# Reshaping an antibody interface against a HicB-like antitoxin

Target, a HicB-like antitoxin domain-containing protein from Lysobacter (possibly a single domain of it): MQYFAFVERDANRRYSITLPDFPGCVTEATSLSGITDAAQQAVSVHLARCVTPLGKPLRAEMLPPSFDTREGYWMLVDMAPVIETYPPGVGW

Starting antibody Fv: VH: QVQLVQSGAEVKKPGASVKVSCKASGFTSGSRRIHWVRQAPGQRLEWMGWIRLSDGDTIYDAKFQGRVTITRDTSASTAYMELSSLRSEDTAVYYCARYDVAIEELDVWGQGTLVTVSS VL: DIVMTQSPDSLAVSLGERATINCKSSQSLSSNYPYGDYLAWYQQKPGQPPKLLIYWTSIRASGVPDRFSGSGSGTDFTLTISSLQAEDVAVYYCKQSLNKHTFGGGTKVEIK

Computed backbone of the complex, before any changes:
Amino acid sequence: MQYFAFVERDANRRYSITLPDFPGCVTEATSLSGITDAAQQAVSVHLARCVTPLGKPLRAEMLPPSFDTREGYWMLVDMAPVIETYPPGVGW
Amino acid sequence: QVQLVQSGAEVKKPGASVKVSCKASGFTSGSRRIHWVRQAPGQRLEWMGWIRLSDGDTIYDAKFQGRVTITRDTSASTAYMELSSLRSEDTAVYYCARYDVAIEELDVWGQGTLVTVSS
Amino acid sequence: DIVMTQSPDSLAVSLGERATINCKSSQSLSSNYPYGDYLAWYQQKPGQPPKLLIYWTSIRASGVPDRFSGSGSGTDFTLTISSLQAEDVAVYYCKQSLNKHTFGGGTKVEIK
């Protein structure tokens, strides 16, 4: 299960990570190698707070068009570790 | 702690120019945009434009195109807004604001700079 | 340009009662993004800069009390304060960000 993450590096080598599939889900990482873990942790916290069912990943054409004017790049993040901690049967 | 601190109030005559500074402190802002928004007394907020601090790229609202110039000094973590050919209707509080890429909105605002244009 | 129209211009509400503010845009603020439209709400108290309350139509900014909620879609949007507190006396602005940035005319909220 792959979700888009938009990554922007600031002047102090911190990475801002935005996850459009989870509105308001924002986080940072201090290294490239930490981006996936930071994104997974932020989504885990987000899901615990909002009780929103995990939907299908957005397709590229569904991403917010405002990102076209931002300086950064898209990457895919696997959310399988987050989903595995989600209680089965919630939302059946 | 993230702050935007603006230069002090200014009094100008019609036809003059004004340059307002906006210094960022307590955060990393090299790749972020600084927006400028003004508010005339008793009026709505009016967006003027932005600058991206990393490369100096700018966008201006058409109303201000040709009169506004937004610049930056990355070594001082400071943005500047210069408005030329001032008129009495340019009397307003001028704000700078940080565009937070994570929420795509203006999350940190400067304290405002009153610019008074009178003859 | 997208025109933003707020109603009412002013509103007097008793403490603990519901305040409702409407915002209408001249064009749809929707895109292919399914989780919200390009609409935000700001609070401004006298002598202070604006403060972000709501973005993406309904998402509360960090530190904003849950008595503030946003709703709507397309061209019609609402800010609701479910139980008005004394510190909520302010002017409230909607803002679109689909094409540049345009603020509404503001709604002054006072205690009755």
């Amino acid at each position: 299960m792959q979700y888009f993450a938009f990554v922007e590096r600031d002047a102090n080598r911190r990475y801002s990570i935005t996850l459009p599939d989870f509105p308001g889900c924002v986080t940072e990482a201090t290294s490239l190698s930490g981006i996936t873990d930071a994104a997974q942790q932020a989504v885990s916290v987000h899901l615990a707070r909002c009780v929103t069912p995990l939907g299908k990943p957005l397709r590229a054409e569904m991403l917010p068009p405002s990102f076209d004017t931002r300086e950064g790049y898209w990457m895919l993040v696997d959310m399988a570790p987050v989903i595995e901690t989600y209680p089965p049967g919630v939302g059946w | 702690q993230v702050q935007l601190v603006q230069s002090g109030a200014e009094v100008k005559k019609p036809g003059a120019s004004v340059k307002v500074s906006c210094k960022a402190s307590g955060f990393t802002s090299g790749s972020r945009r600084i927006h400028w928004v003004r508010q005339a007394p008793g009026q709505r907020l009016e967006w003027m434009g932005w600058i991206r601090l990393s490369d100096g790229d700018t966008i201006y609202d058409a109303k201000f195109q040709g009169r506004v110039t937004i610049t930056r000094d990355t070594s001082a973590s400071t943005a500047y807004m210069e408005l030329s050919s001032l008129r009495s209707e340019d009397t307003a509080v001028y704000y700078c604001a940080r565009y937070d890429v994570a929420i795509e909105e203006l999350d940190v605002w400067g304290q405002g700079t009153l610019v008074t244009v009178s003859s | 340009d997208i025109v933003m129209t707020q109603s009412p211009d002013s509103l007097a509400v008793s403490l603990g009662e519901r305040a409702t503010i409407n915002c209408k845009s001249s064009q749809s603020l929707s895109s292919n993004y399914p989780y919200g439209d390009y609409l935000a709400w700001y609070q401004q108290k006298p002598g202070q800069p604006p403060k972000l309350l709501i973005y993406w139509t309904s998402i509360r900014a960090s530190g904003v009390p849950d008595r503030f909620s946003g709703s709507g879609s397309g061209t019609d949007f609402t800010l609701t304060i479910s139980s008005l507190q004394a510190e909520d006396v302010a002017v409230y602005y909607c803002k679109q960000s689909l094409n540049k940035h345009t603020f509404g005319g503001g709604t002054k909220v006072e205690i009755k």

Heavy-chain residues carry the prefix H:, light-chain residues L:, and target residues none. Numbering runs sequentially along each chain.

The light chain initially covers a largely nonpolar patch made of Pro20, Pro23, Leu58, Met62, Pro64 and Pro65. The heavy chain meets Val26 and the loop from Ser66 to Glu71, where Arg70 and Glu71 form salt bridges with it. Each design modifies the incumbent, the best design so far, and is compared with it. Every structure and every effect on binding described here is predicted by computation, not measured.

## 1. H:V101R + H:E104F

The modelled interface deteriorates. In the incumbent's CDR-H3, the backbone of H:Val101 hydrogen-bonds to Arg70, while H:Glu104 forms a salt bridge with Arg70, bonds to Ser66 and rests against Phe67. The new design has no reliable pose. Removing an acid and adding a base near Arg70 could be unfavorable, but the two effects cannot be separated.

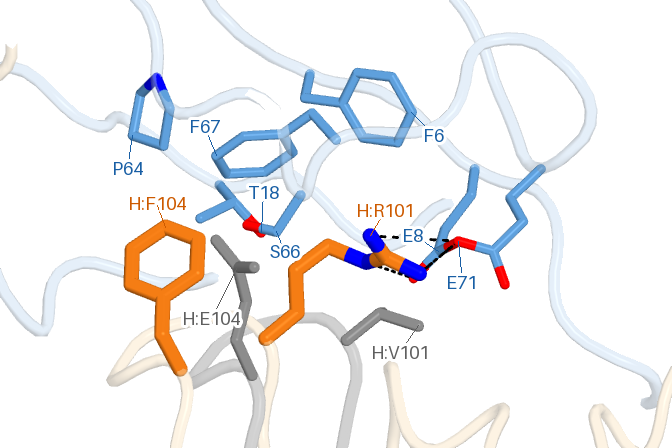
H:V101R + H:E104F near Phe6, Glu8, Ser66 and Phe67, with old side chains gray, new ones orange and target residues blue. These views use one predicted model apiece and draw its polar contacts as dashes; the description keeps to bonds found in a majority of the models.

## 2. H:E104N + L:P34L

Here the modelled interface deteriorates sharply, and the antibody's placement becomes uncertain. Asparagine cannot keep the salt bridge from H:Glu104 to Arg70. Leucine removes the rigid ring of L:Pro34, which lies against Leu58 and Met62 and may help shape CDR-L1. Either loss could be responsible.

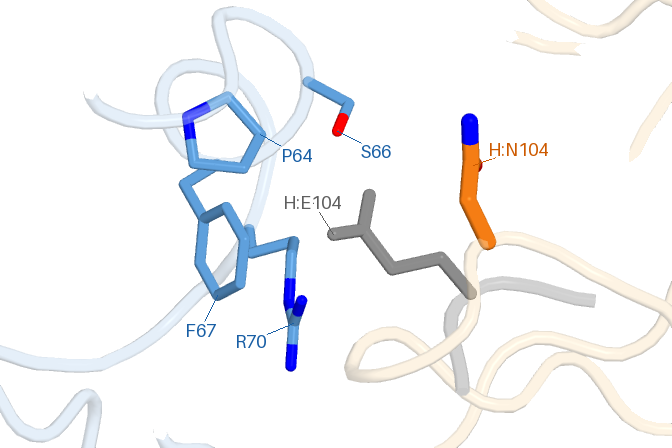
H:E104N overlaid on the earlier pose, near Ser66, Phe67 and Arg70.

## 3. H:V101I

This replacement improves the modelled interface. H:Ile101 keeps the backbone hydrogen bond to Arg70 and now also packs against that residue. Isoleucine retains valine's branched shape with one more carbon, which probably fills a little spare room. The design becomes the incumbent.

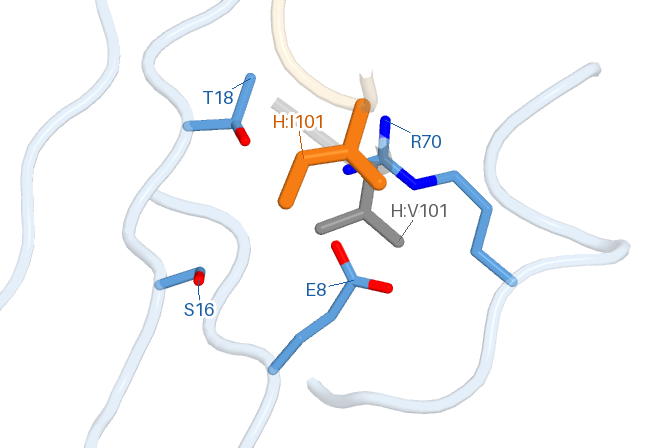
H:V101I with Glu8, Ser16, Thr18 and Arg70.

## 4. H:L106F

With this change, the modelled interface deteriorates. Neither leucine nor phenylalanine at this CDR-H3 position touches the target consistently, so the effect is presumably indirect. H:Ile101 loses its backbone bond to Arg70, and H:Arg52 approaches that like-charged residue, but H:Arg33 gains salt bridges with Asp68 and Glu71. These mixed shifts offer no clear explanation, and H:Leu106 stays.

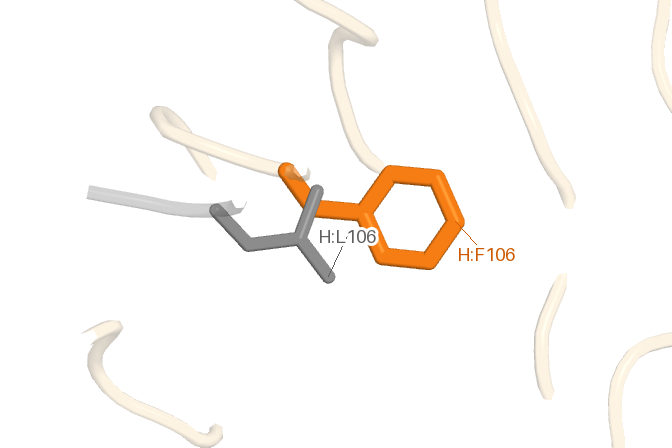
H:L106F, with no target residue near enough to draw.

## 5. H:R33M + L:Y33G

The modelled interface deteriorates severely, leaving no dependable pose. In the incumbent, H:Arg33 of CDR-H1 hydrogen-bonds to the Thr69 backbone, which methionine's side chain is ill suited to do. L:Tyr33 of CDR-L1 bonds to the Pro20 backbone and packs against Pro20, Leu58 and Pro64. Glycine removes that entire side chain, a plausible large cost, though this pair does not isolate it.

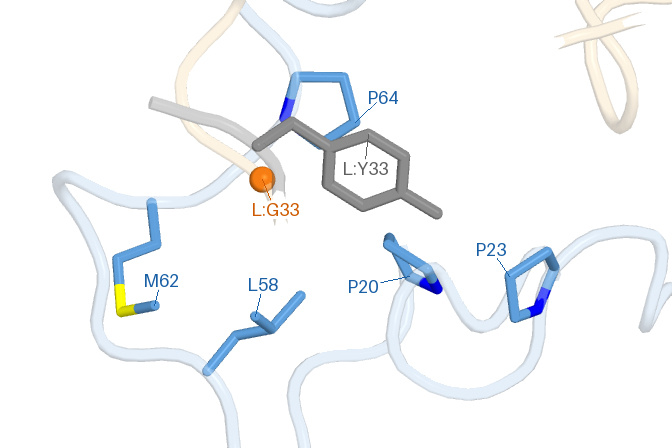
L:Y33G overlaid on the earlier pose, among Pro20, Leu58, Met62 and Pro64.

## 6. H:L53R

The modelled interface holds about level. Neither side chain at this CDR-H2 position makes a lasting target contact. Next door, H:Arg52 gains a salt bridge with Asp68 but comes close to Arg70, while H:Ile101 loses its contacts with Arg70. The gains and losses may cancel, and the incumbent is retained.

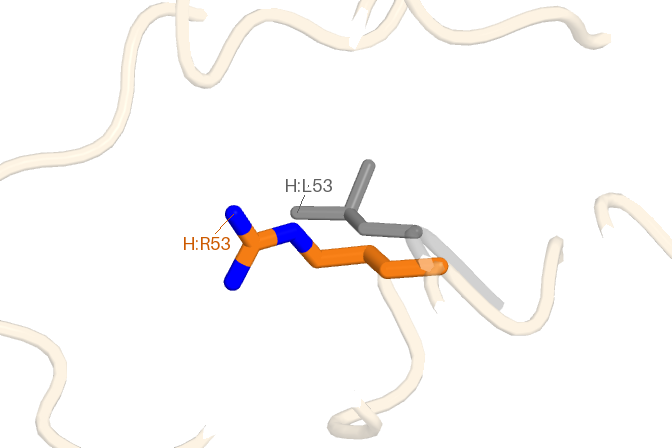
H:L53R with the old binder overlaid on the new pose and no target residue in drawing range.

## 7. H:L53R + H:D100N

Together, these replacements improve the modelled interface. Neither position touches the target steadily, before or after. H:Arg33 trades its bond to the Thr69 backbone for one to the Ser66 backbone and gains a salt bridge with Glu71, while H:Asp55 no longer crowds Glu71.

Since H:L53R alone makes little difference, H:D100N seems to matter, by itself or in combination. Removing a negative charge from CDR-H3 may suit a site bearing Glu8, Asp68 and Glu71. Both replacements are carried forward.

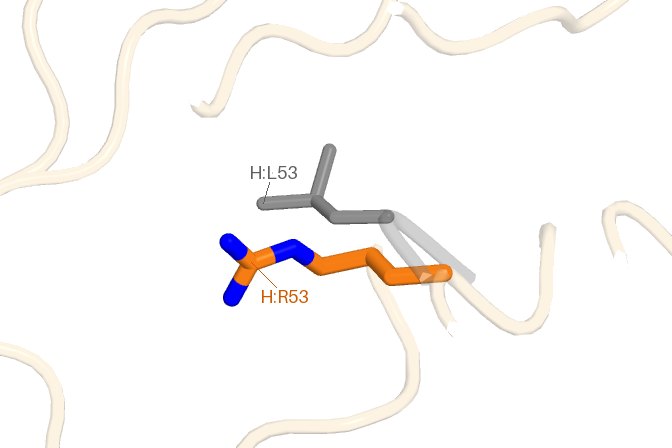
H:L53R, with no target residue close enough to appear.

## 8. H:I101F + H:A102I

A steep deterioration of the modelled interface follows. In the current incumbent, H:Ile101 sits against Phe6 and Phe67, and H:Ala102 against Thr18 and Val26. With both enlarged, no trustworthy pose emerges. The tip of CDR-H3 may lack room for this much bulk, although which side chain is at fault remains open.

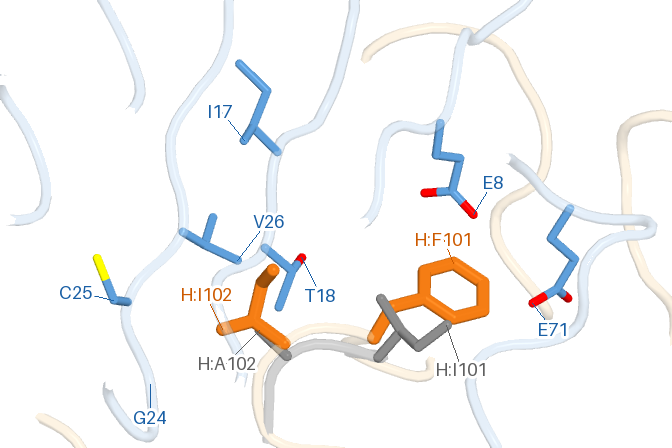
H:I101F + H:A102I overlaid on the earlier pose, near Glu8, Thr18, Gly24 and Val26.

## 9. L:Y33N

On its own, this replacement makes the modelled interface deteriorate drastically, and the pose becomes unreliable. Asparagine can donate a hydrogen bond, but it lacks tyrosine's reach toward the Pro20 backbone and its broad ring for covering Pro20, Leu58 and Pro64. This nonpolar patch appears to need more than a small polar group, consistent with the glycine in design 5.

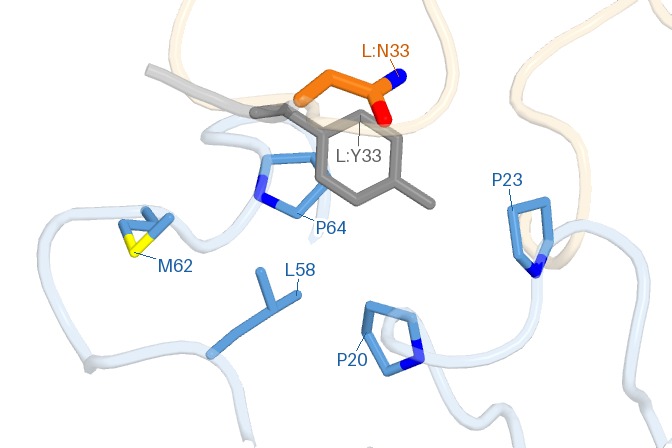
L:Y33N overlaid on the earlier pose, among Pro20, Pro23, Leu58 and Pro64.

## 10. H:R33Y + L:I59L

Little changes in the quality of the modelled interface. H:Arg33's bond to the Ser66 backbone and salt bridge with Glu71 give way to a tyrosine that only grazes Glu8, Arg70 and Glu71. In CDR-L2, L:Leu59 covers Pro23 as isoleucine does. H:Ile101 regains its backbone bond to Arg70 and trades Phe67 for Val26, which may offset the losses. Neither replacement is kept.

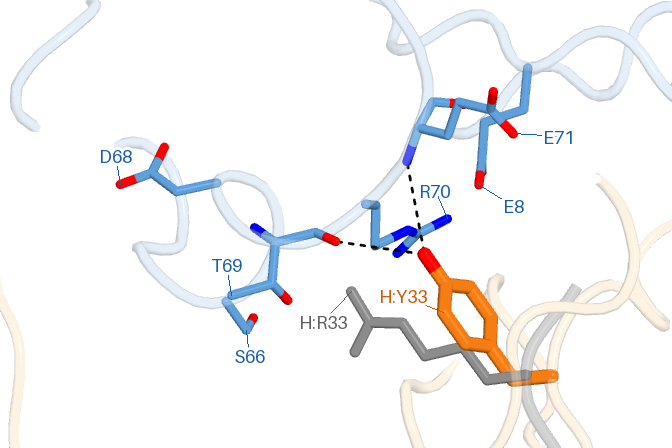
H:R33Y with Glu8, Ser66, Arg70 and Glu71.

## 11. H:E105G

The modelled interface improves. Neither H:Glu105 nor the glycine has a steady target contact. Elsewhere, H:Arg33 exchanges its Ser66 backbone bond for a salt bridge with Asp68, and L:Tyr38 gains packing against Pro65. Shedding another CDR-H3 acid may ease repulsion, or glycine may let the loop settle differently. This design takes over as the incumbent.

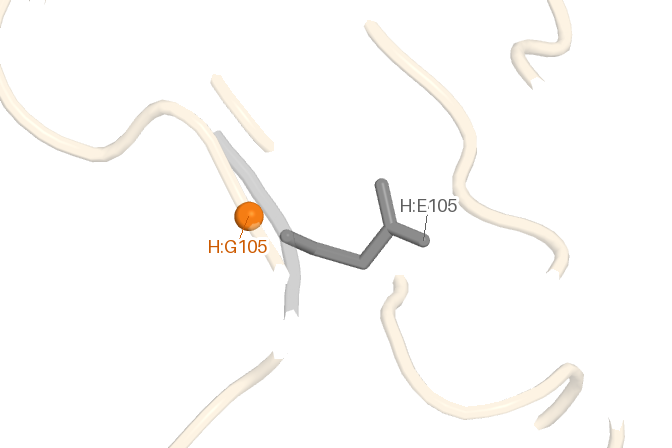
H:E105G, with no target residue within drawing distance.

## 12. H:T28Y + L:N32I

This pair causes the modelled interface to deteriorate greatly, with no credible pose. In the incumbent, H:Thr28 of CDR-H1 touches Arg14 and bonds through its backbone to Asp10, an arrangement that a bulky ring could disturb. L:Asn32 hydrogen-bonds to the Glu61 backbone, which an isoleucine side chain cannot do. Either replacement, or both, may account for the result.

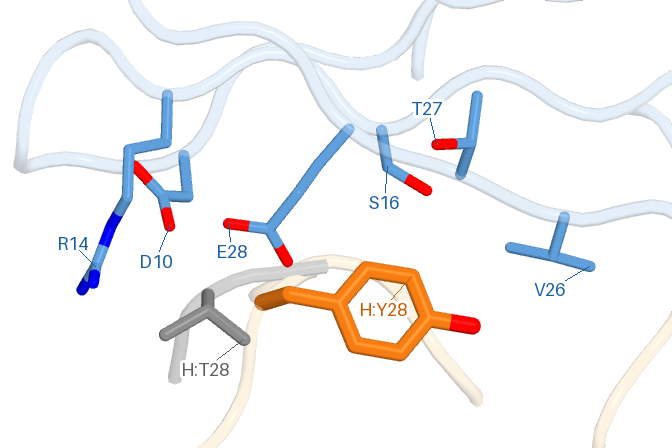
H:T28Y with Asp10, Arg14, Ser16 and Glu28.

## 13. H:S31Y + L:Y55H

The modelled interface is essentially no better or worse. H:Ser31 only brushes Glu8, and the framework residue L:Tyr55 rests on Gly24; neither successor keeps a steady contact. H:Asp55 gains a salt bridge with Arg70 as H:Arg33 loses one with Asp68. The original contacts at the two replaced positions look peripheral, and the incumbent stands.

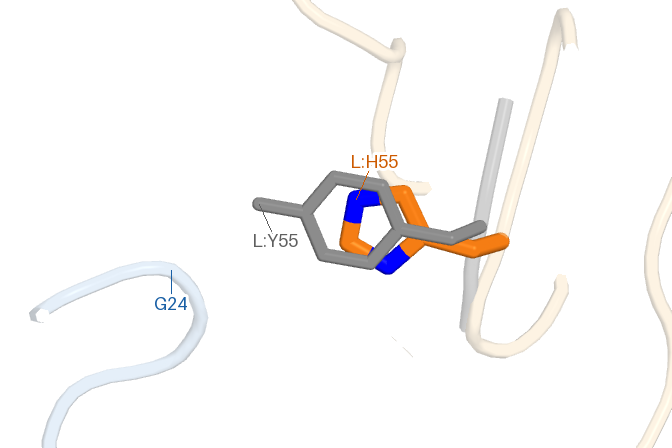
L:Y55H beside Gly24.

## 14. H:R52Y + H:Y99F

An improvement in the modelled interface results. H:Arg52 forms salt bridges with Asp68 and Glu71 but also lies near the positive Arg70. The uncharged H:Tyr52 packs against both Arg70 and Glu71, plausibly a better match for neighbors of opposite charge. In CDR-H3, H:Phe99 just reaches Ser66, whereas the tyrosine has no consistent contact.

H:Arg33 now pairs with Glu8 instead of Asp68, and H:Arg53 engages both Glu8 and Glu71. The credit cannot be divided between the replacements, and both enter the incumbent.

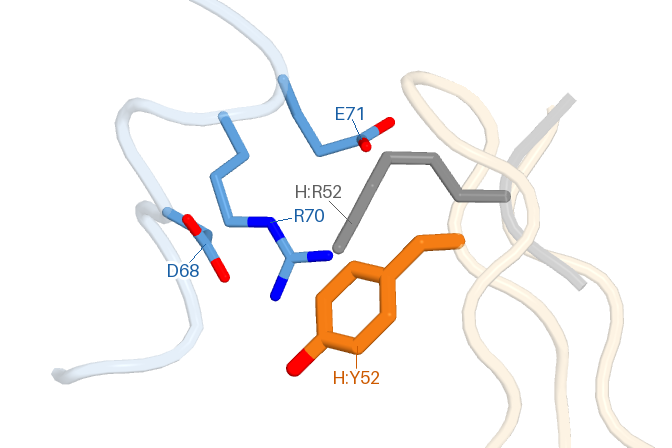
H:R52Y with Asp68, Arg70 and Glu71.

## 15. H:R32S + H:Y52E

The modelled interface deteriorates markedly, and no pose can be trusted. H:Arg32 only skims Ala11, though its charge may help near the target's acids. Glutamate removes the H:Tyr52 ring from Arg70 and Glu71 and could repel Asp68 and Glu71. Both replacements make the antibody more negative, a possible shared cause.

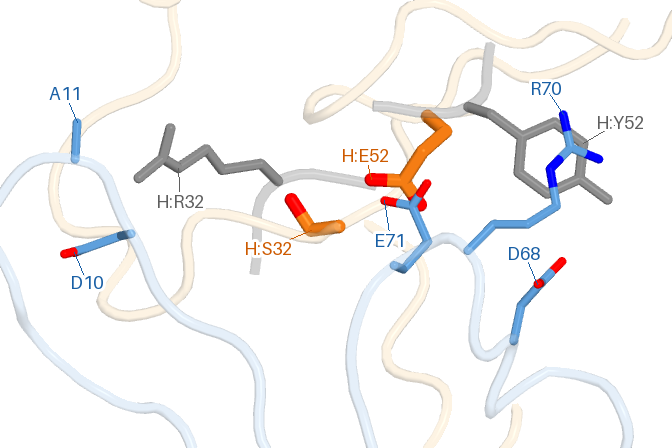
H:R32S + H:Y52E overlaid on the earlier pose, near Asp10, Ala11, Asp68, Arg70 and Glu71.

## 16. H:S29D + L:Y55R

These replacements make the modelled interface deteriorate. H:Asp29, like the serine, makes only glancing contact with Asp10, but now brings a like charge. L:Arg55 grazes Gly24, where the tyrosine grazes Pro23 as well. The clearer losses lie elsewhere: H:Arg53 gives up its salt bridges with Glu8 and Glu71, and H:Ala102 its packing against Gly24. Which replacement drives this shift is unresolved.

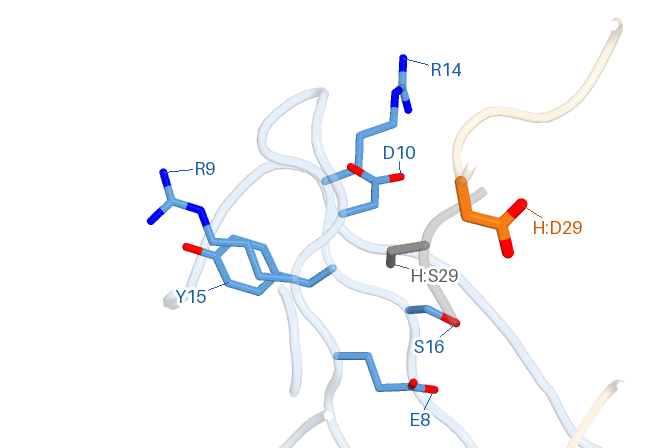
H:S29D with Glu8, Arg9, Asp10 and Arg14.

## 17. H:R33F

The modelled interface deteriorates heavily and loses its well-defined pose. Phenylalanine cannot reproduce the salt bridge from H:Arg33 to Glu8. Tyrosine is tolerated here in design 10, so arginine is not required in every setting. That design has a different background, a second replacement and a hydroxyl on the ring. The current arrangement may depend more on the Glu8 pairing, or a wholly nonpolar ring may fit poorly among these charges.

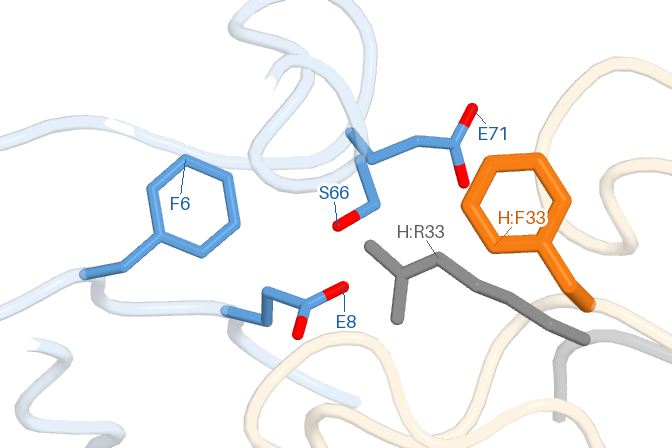
H:R33F overlaid on the earlier pose, near Phe6, Glu8, Ser66 and Glu71.

## 18. H:A102L + L:Y33P

Again the modelled interface deteriorates sharply, without a reliable pose. H:Ala102 fits against Gly24 and Val26, close enough for a backbone-to-backbone hydrogen bond with Gly24, and leucine may be too large for that approach. Proline removes L:Tyr33's hydrogen bond and aromatic packing. Given design 9, losing the tyrosine could suffice, so the leucine's own effect is unknown.

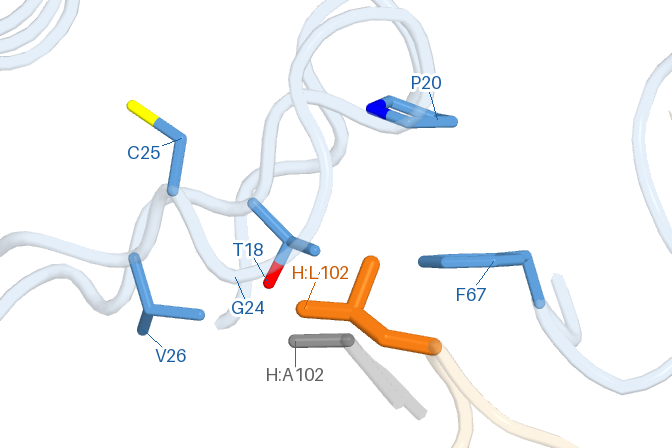
H:A102L with Thr18, Gly24, Val26 and Phe67.

## What the target wants from a binder

The best design is number 14, which carries H:R52Y + H:L53R + H:Y99F + H:D100N + H:V101I + H:E105G. Its modelled interface is confidently placed and greatly improved over the start.

Final sequence: VH: QVQLVQSGAEVKKPGASVKVSCKASGFTSGSRRIHWVRQAPGQRLEWMGWIYRSDGDTIYDAKFQGRVTITRDTSASTAYMELSSLRSEDTAVYYCARFNIAIEGLDVWGQGTLVTVSS VL: DIVMTQSPDSLAVSLGERATINCKSSQSLSSNYPYGDYLAWYQQKPGQPPKLLIYWTSIRASGVPDRFSGSGSGTDFTLTISSLQAEDVAVYYCKQSLNKHTFGGGTKVEIK

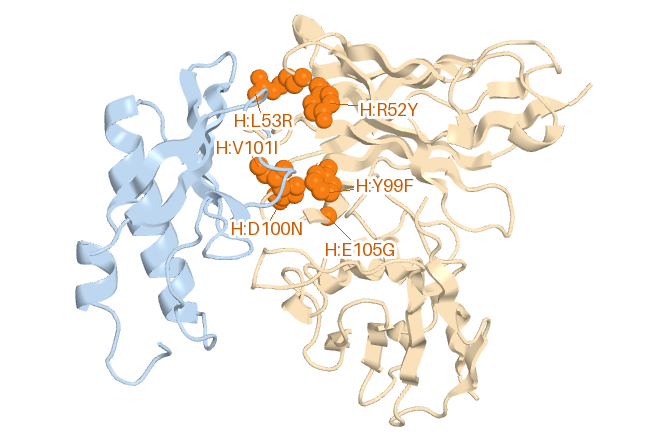
The final complex, with the target pale blue, the binder pale orange and side chains that differ from the start as orange spheres.

On the nonpolar patch, the predictions favor preserving the light chain's contacts. The strongest case is for L:Tyr33, whose ring covers Pro20, Leu58 and Pro64 while its hydroxyl can reach the target backbone. Around it, L:Pro34 meets Leu58 and Met62, L:Tyr35 and L:Ile59 cover Pro23, L:Trp56 covers Pro64, and L:Tyr38 covers Pro65. L:Asn32 adds a bond to the Glu61 backbone. None of these supporting residues is tested alone.

In CDR-H3, the predictions favor moderate hydrophobic bulk at H:Ile101, against Phe6 and Phe67. The best design also keeps a small H:Ala102 against Gly24 and Val26, and H:Glu104 bonded to Ser66, though both are varied only in pairs. Neutral residues at H:100 and H:105, which make no steady contact when introduced, fare better than the original acids.

At the charged end, the predictions favor matching each charge locally. H:Arg33 and H:Arg53 face Glu8, with H:Arg53 also reaching Glu71, while H:Asp55 and H:Asp57 face Arg70. H:Tyr52 lies against both Arg70 and Glu71, and H:Ser54 hydrogen-bonds to both.

The predictions argue against removing the L:Tyr33 ring or placing phenylalanine at H:33 or H:106. More tentatively, since the evidence comes from paired replacements, they disfavor crowding the CDR-H3 tip, giving up H:Glu104, and adding acids beside Asp10 or Glu71.